# Editing a helical minibinder against acylphosphatase

The target was acylphosphatase, a small enzyme that hydrolyses acyl phosphates. The site combined a loop, the exposed face of the following helix and the end of the chain.

Target sequence: MKKRLHVLVHGKVQGVNFRWATYEKALQLDLVGWVKNTPDRKVEAIFEGEEEDLEEMLKFVKAGPPASRVRAVGEEFSEPLNKFRDFVIDY

Starting binder, 63 residues: SLVKEIIRKAQREFMAELLKIRLAVAASGSETEELWEALDNVEKTFHVGTEKILKEYLRLAAQ

Predicted structure:
């Protein structure tokens, strides 16, 4: 079943290739959406795709890439808006 | 395809080197918003540019 996952990642998460690692994982899972750095030093992302793949993405985000230290992840599952065609890093 | 794999390998290698630079900047005590923005621009230029090339190559190869 197709769903939407919105995450907000707290911790040492900017300047550690978090956006790139998320981008690569999203391509692997055939997810669409975006990932970006926020002005308040978090990472924010939207993913849409199969619920099982979103759960795997959430597990990936909670672990974070090797240089990161994830302290908390705000997460919300919802119905997809179906407005995305690919997965991008929002610079 | 082999071209896609080559481009993805180059992207991963570029991002690994860029990470080393980002970590050195963070450790230097001399980081500025201007420096972080410059590193983001280098990343964006490489990533977006290589994605455009790959997409065009794959489009033409699918003819």
């Amino acid at each position: 079943m197709k769903k939407r996952l919105h995450v907000l990642v707290h911790g040492k998460v900017q300047g550690v290739n978090f956006r790139w690692a998320t981008y690569e994982k999203a391509l692997q899972l055939d997810l669409v959406g975006w990932v970006k750095n926020t002005p308040d030093r978090k990472v924010e992302a939207i993913f849409e795709g199969e619920e099982e793949d979103l759960e795997e993405m959430l597990k990936f985000v909670k672990a974070g890439p090797p240089a990161s230290r994830v302290r908390a992840v705000g997460e919300e599952f919802s119905e997809p808006l179906n407005k995305f065609r690919d997965f991008v890093i929002d610079y | 395809s082999l071209v896609k794999e080559i481009i993805r390998k180059a992207q991963r290698e570029f991002m690994a080197e860029l990470l080393k630079i980002r970590l050195a900047v963070a450790a230097s005590g001399s980081e500025t918003e201007e420096l972080w923005e410059a590193l983001d621009n280098v990343e964006k230029t490489f990533h977006v540019g290589t994605e455009k090339i790959l997409k065009e190559y794959l489009r033409l190869a699918a003819q």

The target's loop supplied G15, V16 and N17, its helix R19, W20, Y23 and E24, and its C-terminal stretch I89 and Y91. The binder's first helix ran across target E24, W20 and the loop, while its second met target R19, W20, Y23, I89 and Y91.

All structures and effects on binding here are a prediction model's presumably sensible guesses, and none was measured. Each design was compared with the parent sequence, meaning the best one up to that point.

## Around the target's helix and aromatic patch

The first design combined R22V in the binder's first helix with H47V in its second, and it ranked worse. R22 had rested against target G15, close to the like charge of target R19. H47 had sat among target W20, Y23 and I89, with a hydrogen bond to Y23. Valine probably could not fill that space, but the variant had no reliable pose and the two edits could not be separated.

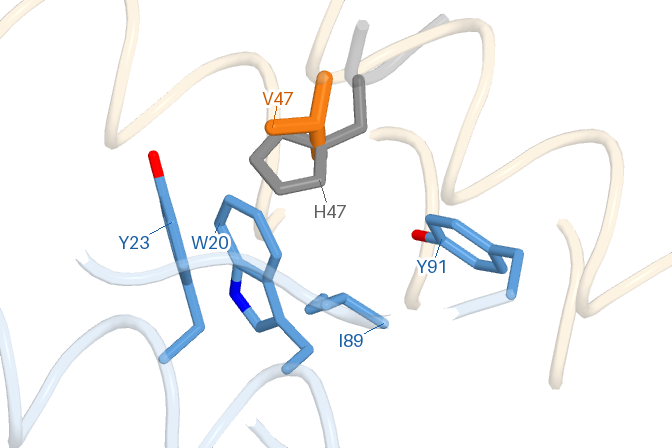
H47V laid onto the parent's pose, with the old side chain gray, the new one orange and target W20, Y23, I89 and Y91 blue. Only one of the repeated predictions is pictured each time, with dashes for its possible hydrogen bonds; some don't hold up in repeat predictions, and the text doesn't count them.

R12Y, in the first helix, was far superior by the score. The arginine had lain against target E24, whereas the tyrosine only grazed target W20 and E24. Such light contact did not explain so large a gain. This design became the parent sequence.

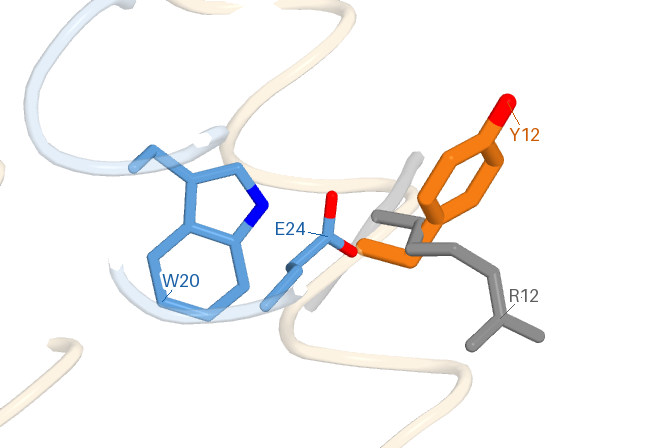
R12Y beside target W20 and E24.

Pairing K44T with E51N in the second helix gave a design that ranked far worse. K44 had leaned on target Y91, and E51 had hydrogen-bonded to target Y23. Both replacements were shorter and may have fallen short of those tyrosines, although the binder could not be placed with confidence.

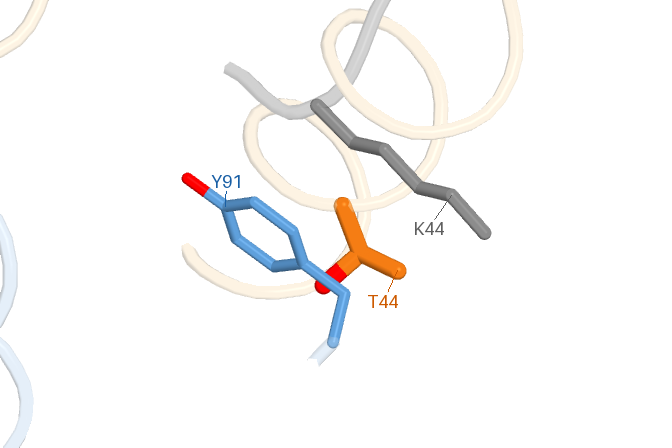
K44T beside target Y91.

A16K, R22L and K44L together were expected to reduce affinity greatly. In the parent sequence, A16 had just brushed target N17, R22 had met target G15, and K44 had met target Y91. No dependable pose emerged. A long lysine might have crowded the target's loop, but either leucine could also have been responsible.

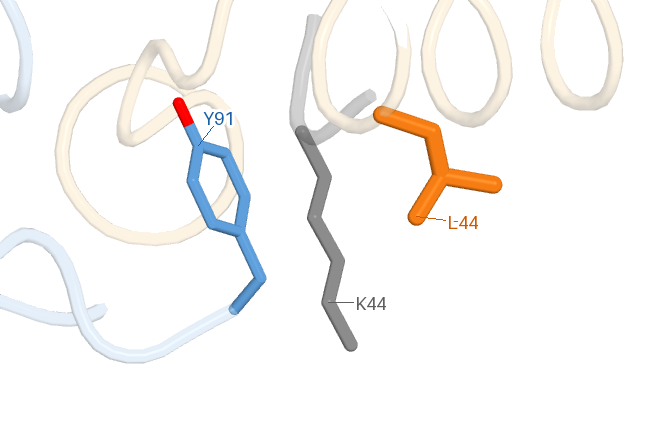
K44L laid onto the parent's pose, with target Y91.

## The rim of the interface

The next design carried Y12R, S30K and T45I, and it ranked better. The restored arginine lay against target E24 again, replacing the tyrosine's glancing contacts. Neither binder position 30, in the connecting loop, nor 45, in the second helix, touched the target steadily before or after.

All three edits were carried forward. The new parent sequence differed from the start only by S30K and T45I, so that pair accounted for its advantage over the starting binder. An effect on the binder's own fold was plausible, but the contacts offered no explanation.

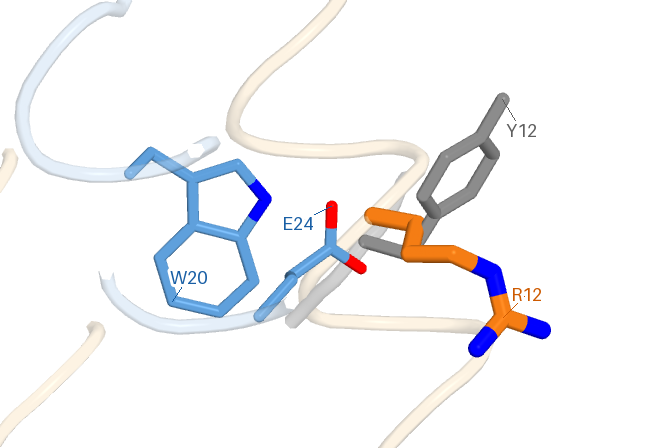
Y12R beside target W20 and E24.

E33D and A38Q, both in the second helix, were expected to enhance affinity. E33 had made no lasting contact, and the shorter aspartate just reached target R41. Binder position 38 had no steady partner with either side chain. An acid near an arginine could have been favorable, but the contact was too faint to credit that edit alone.

Both edits were kept. In this parent sequence, binder R8 hydrogen-bonded to target Y23, binder H47 directed its hydrogen bond to target Y91, and binder K55 formed a salt bridge with target D86.

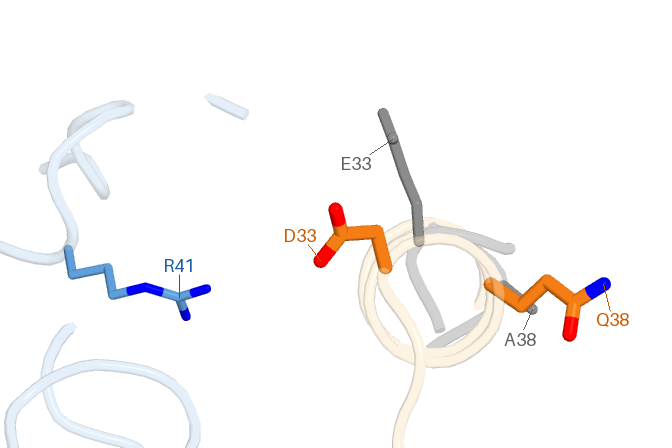
E33D and A38Q, with target R41.

## The target's tyrosines and loop

A design with R12L, H47Y and E51I was far inferior by the score. Leucine only skimmed target E24, where arginine had packed. The new tyrosine kept the contacts with target W20, Y23 and I89, lay against Y91, and hydrogen-bonded to the backbone of I89 instead of to Y91. Isoleucine found no steady partner, so the bond from binder E51 to target Y23 vanished, as did the one from binder R8. Losing both polar partners of that tyrosine may have outweighed anything the larger ring offered.

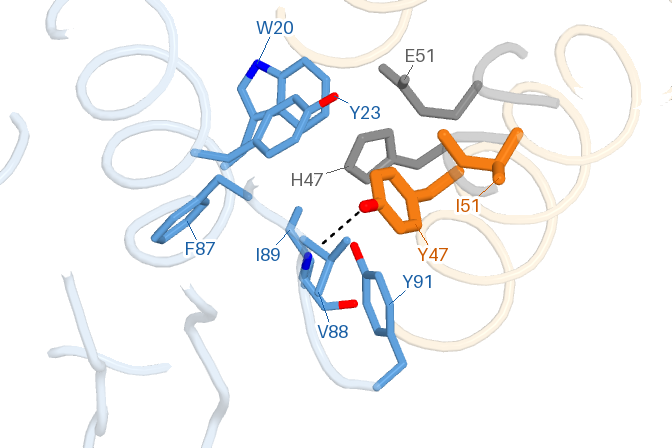
H47Y and E51I among target W20, Y23, F87, V88, I89 and Y91.

Combining R12Q, L19I and K44N produced a much worse ranking. The original residues had contacted target E24, the target's loop at V16 and N17, and target Y91, respectively. The variant's placement was uncertain. Isoleucine branches nearer the backbone than leucine and might have fitted the loop poorly, but two long, positive side chains were lost at the same time.

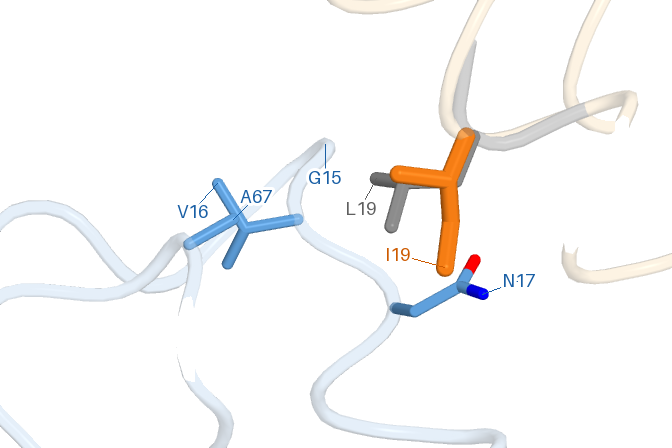
L19I laid onto the parent's pose, with target G15, V16, N17 and A67.

K44L on its own was expected to reduce affinity sharply. Leucine still lay against target Y91, but contacts disappeared elsewhere: binder L19 left target N17, binder H47 lost its hydrogen bond to target Y91, and binder K55 lost its salt bridge to target D86. Hydrophobic contact with the ring was apparently insufficient, and the lysine may have helped to seat the whole binder.

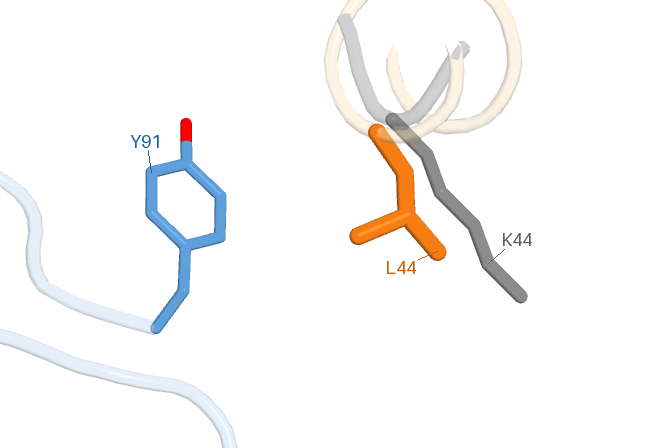
K44L beside target Y91, with the old binder laid onto the new pose.

K44H, at the same position, ranked worse. Histidine also preserved the contact with target Y91, and the bridge from binder K55 to target D86 was again lost. Leucine is uncharged and histidine mostly neutral, so both results suggested that lysine's charge or flexible reach mattered near the end of the target's chain.

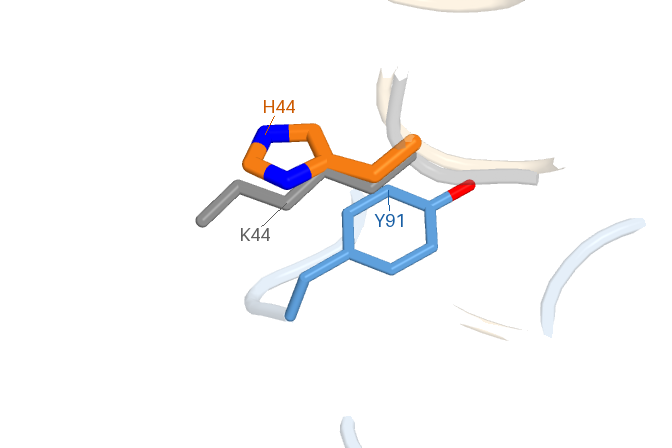
K44H beside target Y91.

With R8L, L19V and R22L in the first helix, the design was much inferior by the score. R8 had hydrogen-bonded to target Y23, L19 had covered target V16 and N17, and R22 had touched target G15. The prediction settled on no trustworthy arrangement. Leucine could not supply the hydrogen bond, and the shorter side chains may have left the loop less well covered.

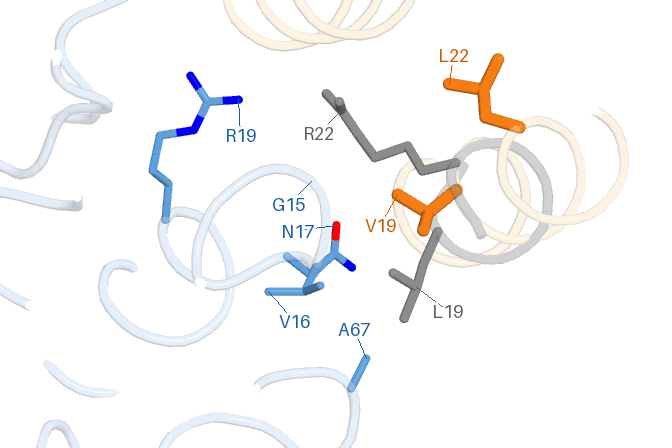
L19V and R22L laid onto the parent's pose, with target G15, V16, N17, R19 and A67.

The neighboring second-helix edits H47D and V48L ranked far worse. H47 had nestled among target W20, Y23 and I89 while bonding to Y91, which binder V48 also touched. The new contacts could not be read reliably. A small, charged aspartate would probably be costly to bury among these rings, although the bulkier leucine could also have interfered.

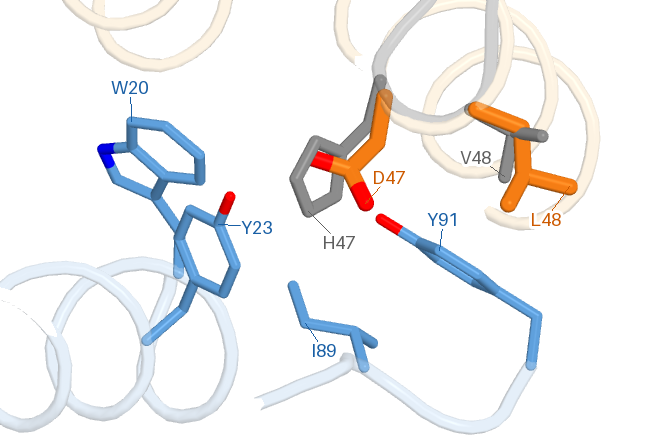
H47D and V48L laid onto the parent's pose, with target W20, Y23, I89 and Y91.

A large reduction in affinity was expected from L19H with K44F. These edits put a polar ring where leucine had met target V16 and N17, and an uncharged ring where lysine had met target Y91. No convincing complex was predicted. The result agreed with the earlier losses at binder position 44, leaving the histidine's share unknown.

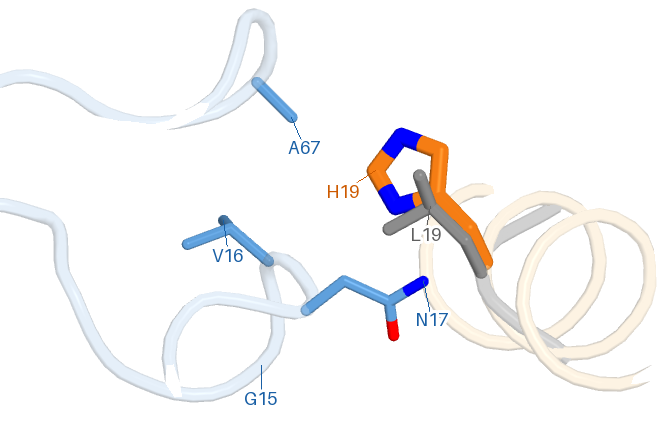
L19H laid onto the parent's pose, with target G15, V16, N17 and A67.

## Target R19 and the neighboring loops

E43S with E51D was far inferior by the score. Binder E43 had formed a salt bridge with target R19, and had both hydrogen-bonded to and rested on target Y91. Binder E51 had bonded to target Y23. The pose was unresolved, but serine lacked the charge for the bridge, and aspartate may have been too short to reach its partner.

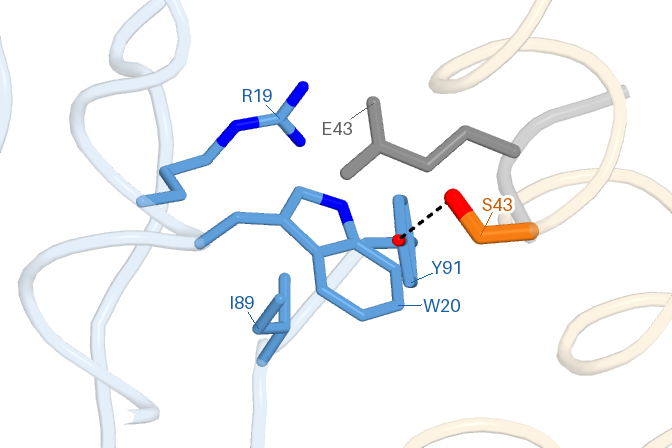
E43S among target R19, W20, I89 and Y91.

The single edit L19A, in the first helix, ranked far worse. It removed most of the side chain that had covered target V16 and N17, and the binder no longer had a well-defined position. This suggested that leucine's nonpolar bulk anchored the helix on the loop, consistent with the losses in designs carrying isoleucine, valine or histidine there.

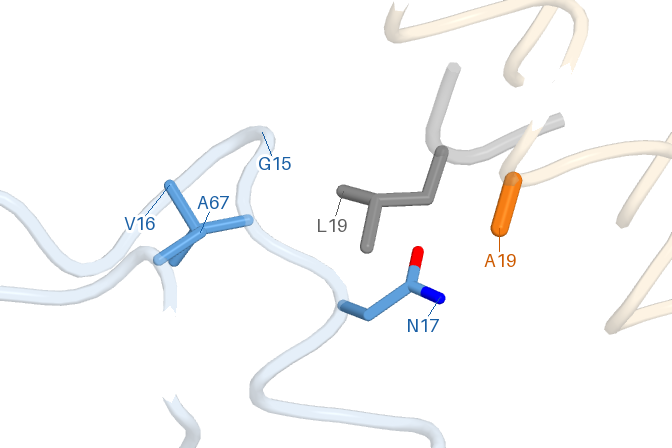
L19A laid onto the parent's pose, with target G15, V16, N17 and A67.

E43M alone was expected to reduce affinity greatly. Methionine lay against target W20 and Y91 but gave up the salt bridge to target R19 and the hydrogen bond to Y91. The binder shifted, and its H47 gained packing against target Y91. Meanwhile binder R8, Q11 and R12 lost their contacts with target Y23, W20 and E24, respectively. The glutamate's polar bonds had probably held both helices in register.

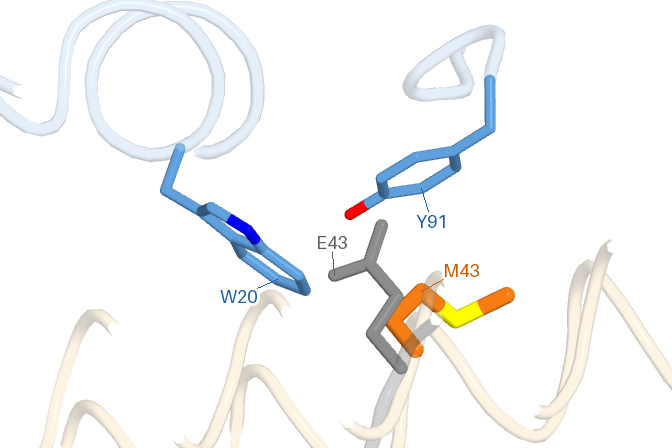
E43M beside target W20 and Y91, with the old binder laid onto the new pose.

L23F, in the first helix, ranked much worse. Phenylalanine met target A67 just as leucine had, and binder R12 even gained a salt bridge to target E24. The contacts did not account for the loss, although the rigid ring may have suited this edge less well.

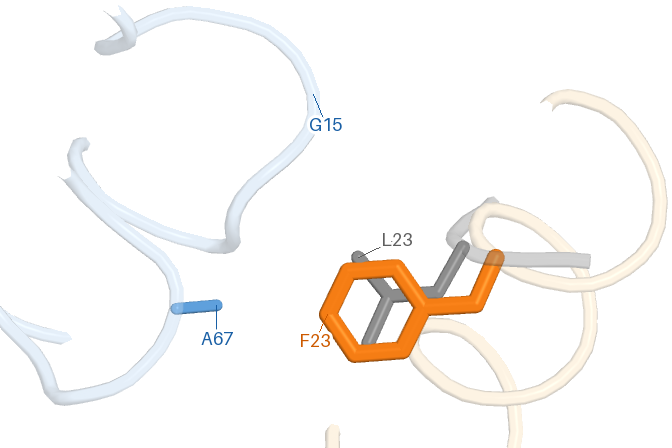
L23F beside target G15 and A67.

## The interface as a whole

The best design was the one that added E33D and A38Q to S30K and T45I. It ranked far better than the start, and its interface was predicted with confidence.

Final sequence: SLVKEIIRKAQREFMAELLKIRLAVAASGKETDELWEQLDNVEKIFHVGTEKILKEYLRLAAQ

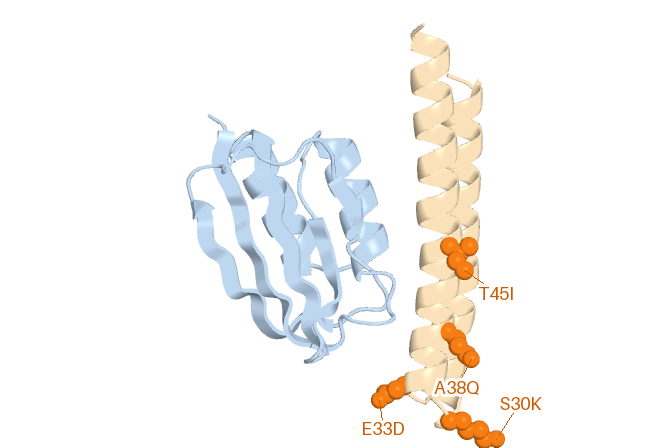
The final complex, with the target pale blue, the binder pale orange and the side chains changed by S30K, E33D, A38Q and T45I as orange spheres.

On the binder's first helix, the predictions favored leucine at position 19 against target V16 and N17, and at 23 against target A67. On the second, they favored glutamate at 43, linking target R19 and Y91, and lysine at 44 beside target Y91. Single edits supported each of these choices. Combined edits gave weaker support for binder H47 in the aromatic patch, R8 and E51 as long polar partners of target Y23, and R22 against target G15.

Other contacts in the best design were never tested by an edit. Binder Q11 and M15 lay on target W20, with M15 also making a backbone hydrogen bond to target N17. Binder W36 covered target G15, while binder D40 and K55 formed salt bridges with target R19 and D86, respectively.

The predictions disfavored trimming binder L19 to alanine, enlarging L23 to an aromatic ring, and exchanging the charged residues at 43 and 44 for hydrophobic ones, even when local packing survived. They favored keeping this mixed polar and nonpolar face intact, with the lasting gains coming from positions at or beyond its rim.